The target is a phage tail assembly protein from Comamonas, or possibly one domain of it. Its binding site is a mostly helical surface that mixes hydrophobic and charged side chains, with a short loop at one edge.

Target sequence: MTERKHPKFTLEADPTFELPVLIPRLGLPSAEVQVTFKARSPEEMVALDKKFREEKPSDAEAVLEVASGWSLADAFTADNIAAAQAKHPGFAGAVIKAYFREYERVRLGN

Starting minibinder, 66 residues: SESLLDRALERFERLIASGYSPEEAQEEAEEIIKDYLGDSGDEDDVKFILLLFKFLVYFFYYFSRR

All structures and outcomes here come from computational prediction of the interface, and none is measured. The binder lays its third helix along the site, while its N-terminal end meets target F100, R101 and E104. Each step changes the binder and is compared with the current lead, initially the starting design.

The first step sets D44F against the current lead, and its predicted binding is inferior. Binder D44 makes a backbone hydrogen bond with target R107, whereas the phenylalanine only rests against that arginine. An acidic residue may suit this positively charged spot better than a ring does.

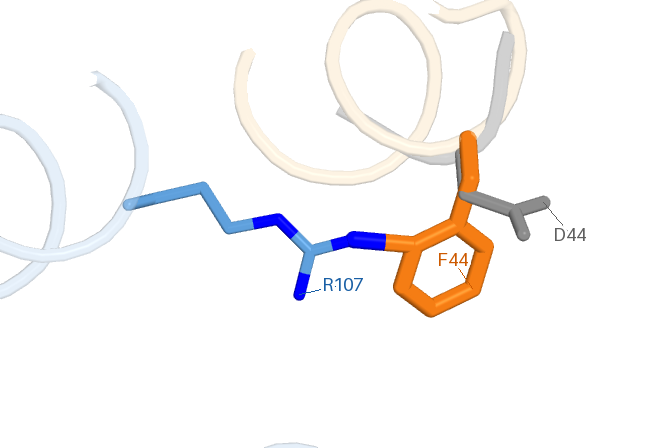
D44F beside target R107, with the old side chain in gray, the new one in orange and target residues in blue. Dashes in these pictures mark polar contacts in a single prediction; the text counts only contacts that most of the models share.

For F48I, the computed verdict is strongly destabilizing for binding. Binder F48 spans target P42, Y103 and R107, but isoleucine reaches only R107. Binder D44 also loses its hydrogen bond, and a new salt bridge from binder D6 to target K97 does not compensate. The shorter, branched side chain probably cannot cover the same surface.

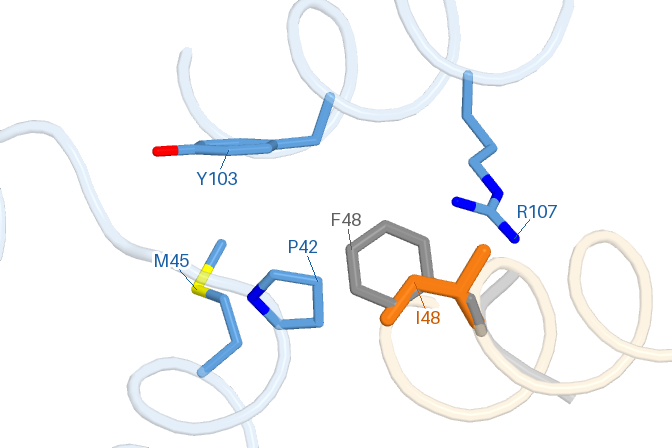
F48I with target P42, M45, Y103 and R107.

The bottom line on R66M is that predicted binding is unaffected. The binder's terminal arginine forms a salt bridge with target D59, while methionine finds no lasting partner. An ion pair at a chain end, likely mobile and exposed to water, seems to be worth little.

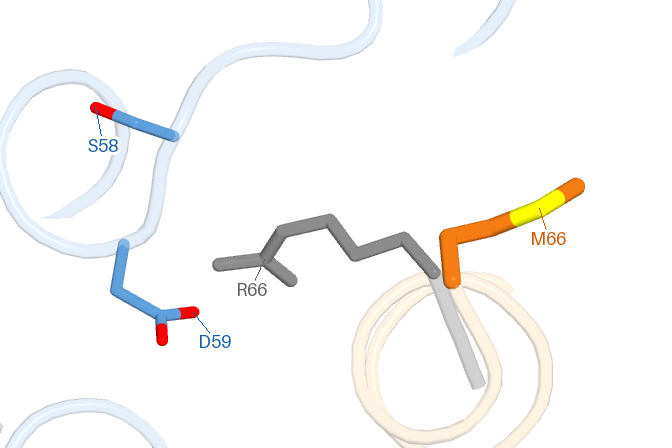
R66M with target S58 and D59.

Relative to the current lead, R66F is predicted to bind about the same. The salt bridge again disappears, and the ring stays clear of the target. With neither replacement making a difference, the lead keeps R66.

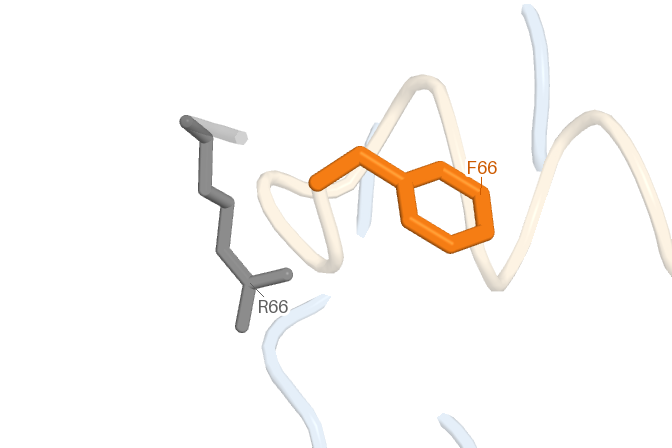
R66F, with the old binder laid onto the new pose and no target residue near enough to draw.

Y58D is indistinguishable from the current lead in modelled binding. Binder Y58 lies against target F52 and R53. Aspartate gives up those contacts and sits near the like charge of target D49, while binder K54 trades its hydrogen bond with R53 for another like-charge approach. The contacts do not explain why this is tolerated, and the change is not kept.

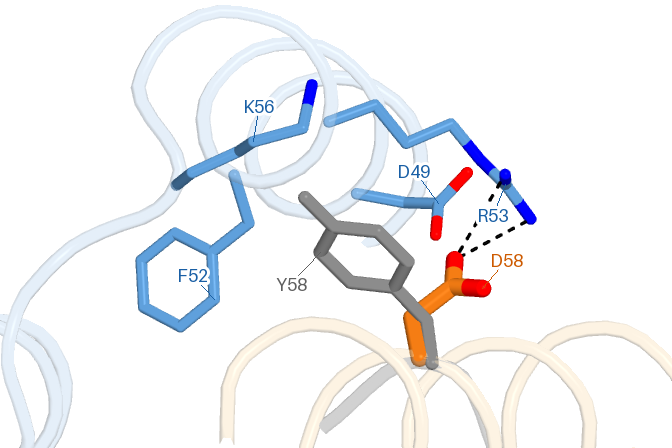
Y58D with target D49, F52, R53 and K56.

Together, D6V and F60S are computed to be neutral for binding. Valine still touches target R101 but cannot form the aspartate's salt bridge, and serine abandons the phenylalanine's contacts with target G93 and K97. Neither interaction looks essential, although the changes are not tested separately. The lead stays as it is.

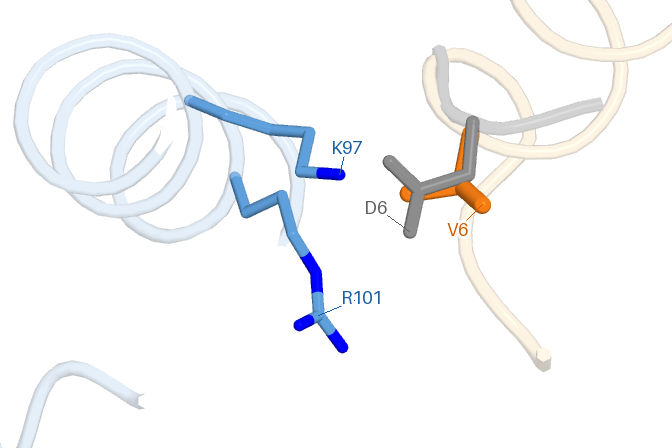
D6V with target K97 and R101.

F48L comes out with poorer predicted binding. Like isoleucine, leucine retains target R107 and misses P42 and Y103. Binder L51 and L52 pick up target M45, but binder D44 and I49 lose their hold on R107, and L52 slips off Y103. Both aliphatic replacements fall short, suggesting that position 48 needs the reach and flat face of a ring.

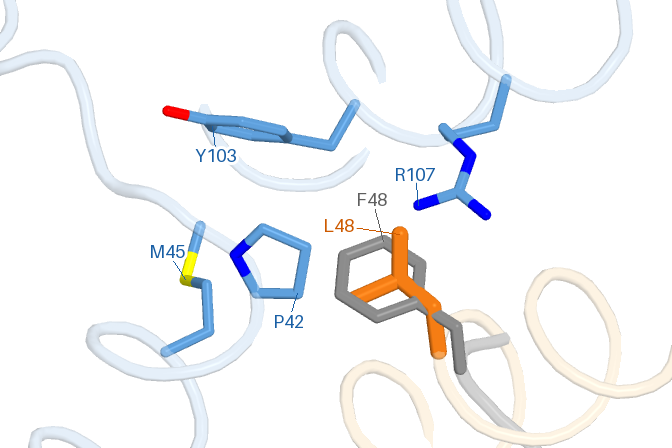
F48L with target P42, M45, Y103 and R107.

L5H is expected to bind worse than the current lead. Binder L5 touches target F100 and E104 and makes a backbone hydrogen bond with E104. Histidine keeps that bond and adds another to E104, but leaves F100, while binder S3 loses its own bond to E104. Hydrophobic cover of F100 appears more valuable than the new polar contact.

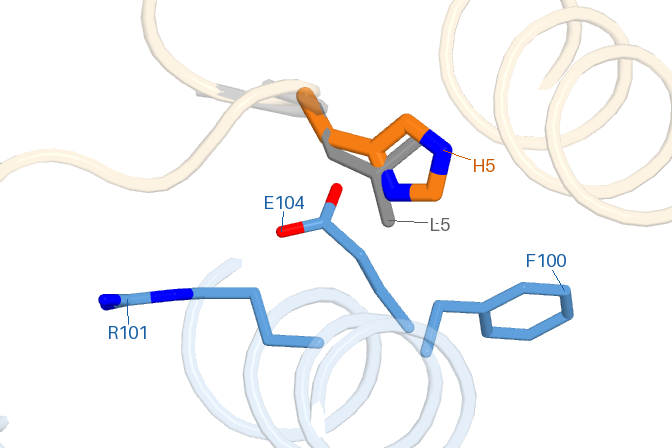
L5H with target F100, R101 and E104.

When F59Y is set against the current lead, its predicted binding is superior. Binder F59 contacts target A92 and I96. Tyrosine retains I96, exchanges A92 for F52 and hydrogen-bonds to target D59. The added hydroxyl plausibly lets one residue serve both the hydrophobic patch and the acid at its edge. This variant becomes the current lead.

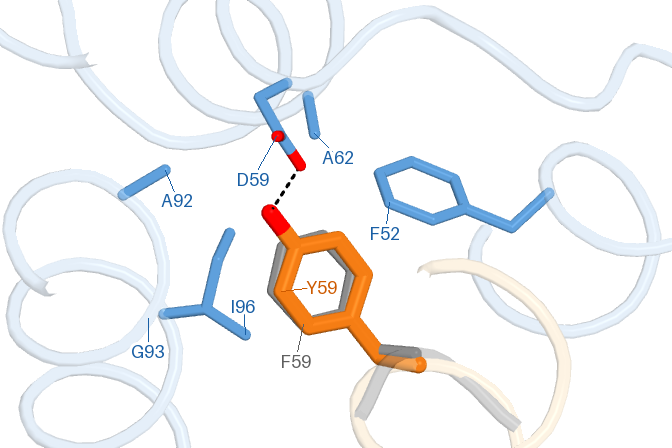
F59Y with target F52, D59, A62, A92, G93 and I96.

The computed verdict on Y58F with Y59K is destabilizing for binding. Binder position 58 touches target R53 with either ring. Lysine at 59 keeps target F52, forms a salt bridge with target D59 and hydrogen-bonds to the P57 backbone, but lets go of I96. Losing the ring there is the likelier cause, given the earlier tolerance at 58, though the pairing leaves this unproven.

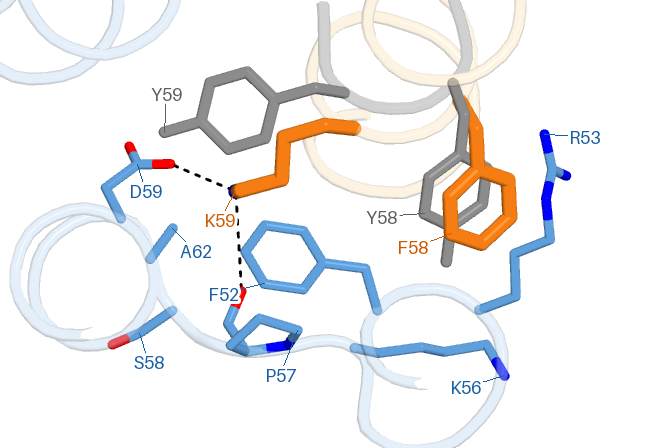
Y59K and Y58F with target F52, R53, K56, P57, S58, D59 and A62.

S64Q leaves predicted binding essentially unchanged. Binder S64 has no persistent target contact in this lead, and the longer glutamine merely grazes target D59. So faint a contact apparently adds little, and serine stays.

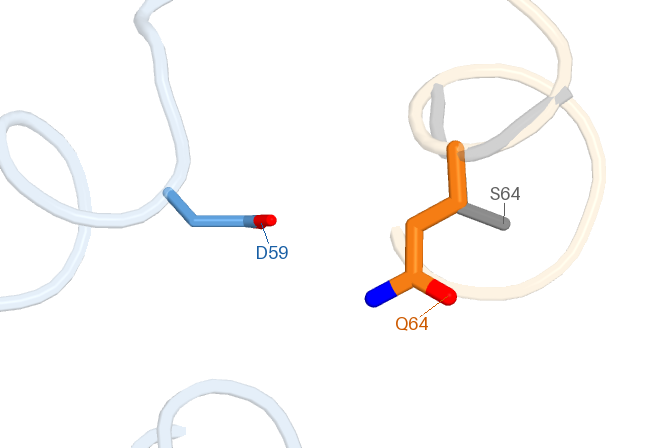
S64Q beside target D59.

L52Y is expected to bind about as well as the current lead. Binder L52 sits against target F100, Y103 and E104, and tyrosine keeps the aromatic partners while swapping E104 for M45. Binder F48 loses Y103 and D44 loses its hydrogen bond, so gains and losses may cancel. There is room for a ring, but leucine is retained.

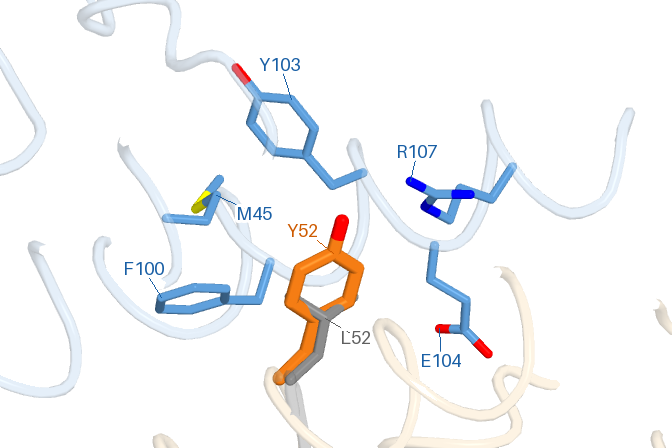
L52Y with target M45, F100, Y103, E104 and R107.

Combining L5R and Y59G gives far inferior predicted binding. The binder can no longer be placed reliably on the target, so there are no new contacts to interpret. Arginine puts a charge where leucine covered target F100, and glycine removes the ring that met target F52, I96 and D59. Either or both could be responsible.

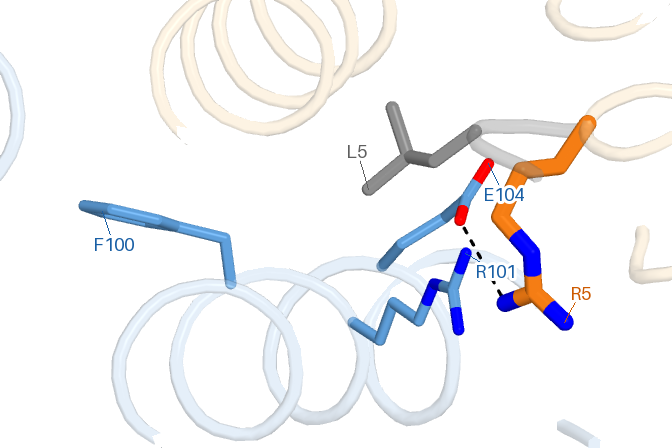
L5R with target F100, R101 and E104.

L51F together with F63I is computed to be stabilizing for binding. Phenylalanine at 51 keeps the leucine's contacts with target V46 and D49 and extends to M45. At 63, the old ring lies along target K56, P57 and S58, whereas isoleucine keeps K56 and P57 and reaches F52 in place of S58. Elsewhere, binder L37 gains target L108, while binder F48 loses Y103. Fuller hydrophobic coverage may explain the gain, but neither change can be credited alone. Both enter the current lead.

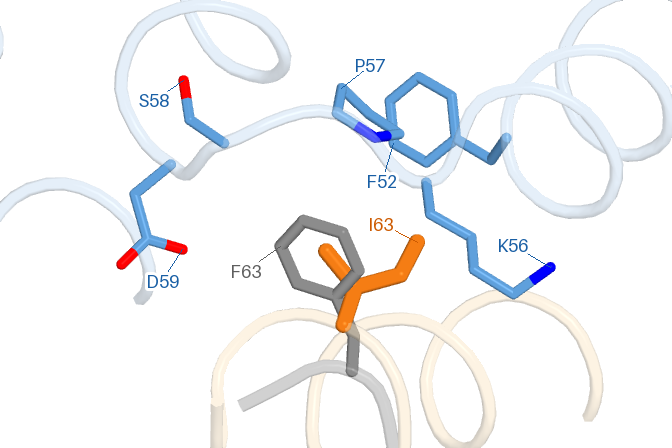
F63I with target F52, K56, P57, S58 and D59.

The bottom line on R14E with F60L is no real difference in predicted binding. Binder position 14 stays off the target with either charge. Leucine at 60 keeps target K97 and loses G93, while binder L56 gains I96. As with the earlier serine, the ring at 60 seems dispensable. Neither change is carried forward.

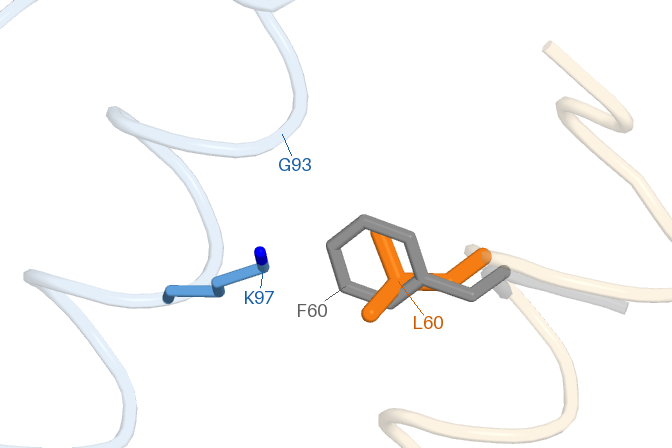
F60L with target G93 and K97.

Relative to the current lead, F55G with Y59H is predicted to bind worse. Binder F55 nestles among target L48, D49, F52 and F100, whereas glycine only skims D49, R53 and F100. Histidine at 59 holds I96 but loses the tyrosine's contacts with F52 and A62 and its hydrogen bond to target D59. Both changes thin the central packing, and glycine may also loosen the helix, so their shares cannot be separated.

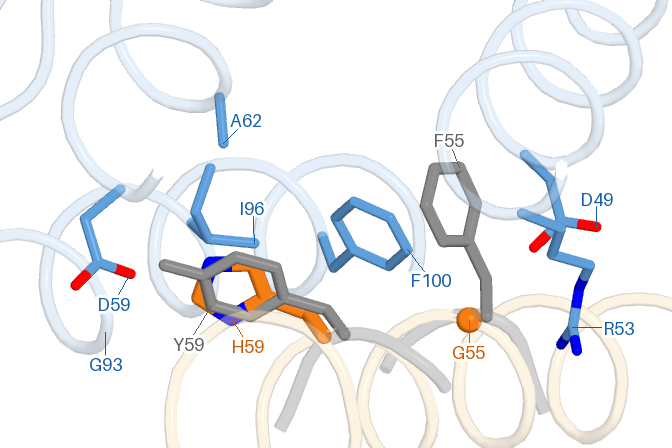
Y59H and F55G with target D49, R53, D59, A62, G93, I96 and F100.

I49V cannot be told apart from the current lead in modelled binding. Binder I49 touches target E104, R107 and L108, while the smaller valine keeps only L108. That hydrophobic contact may be enough, especially as binder L52 now meets E104. The lead keeps isoleucine.

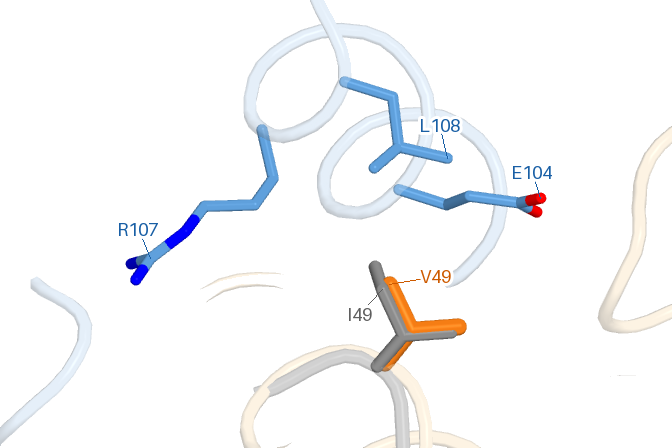
I49V with target E104, R107 and L108.

The best design overall carries L51F, F59Y and F63I. Its interface is modelled with confidence, and it is predicted to bind far better than the start.

Final sequence: SESLLDRALERFERLIASGYSPEEAQEEAEEIIKDYLGDSGDEDDVKFILFLFKFLVYYFYYISRR

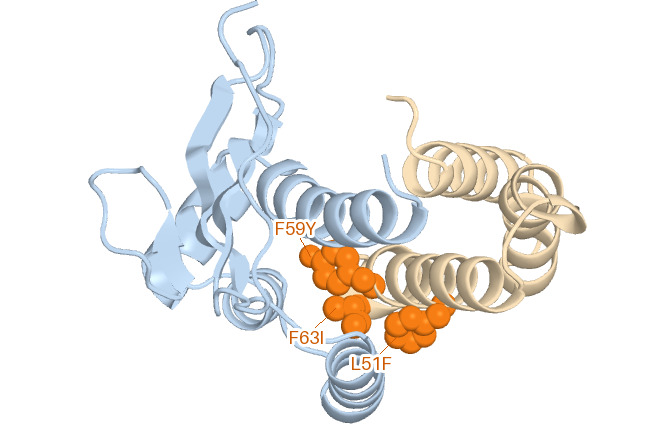
The whole final complex, with the target in pale blue, the binder in pale orange and side chains that differ from the start as orange spheres.

For this target, the predictions favor a helix presenting a continuous, largely aromatic face. The clearest preferences are phenylalanine at binder 48, against target P42 and R107, and tyrosine at binder 59, joining hydrophobic contact with target F52 and I96 to a hydrogen bond with D59. Outside that helix, leucine at binder 5 covers target F100, and aspartate is preferred to phenylalanine at 44, beside R107. Phenylalanines at binder 51 and 55 and isoleucine at 63 complete the face, though the evidence for them comes from paired changes.

Binder positions 6, 14, 49, 52, 58, 60, 64 and 66 appear tolerant of the replacements tried. The predictions argue against smaller aliphatic residues at 48, against stripping the rings from 55 and 59, and against trading hydrophobic contact at 5 or 59 for extra hydrogen bonds or salt bridges.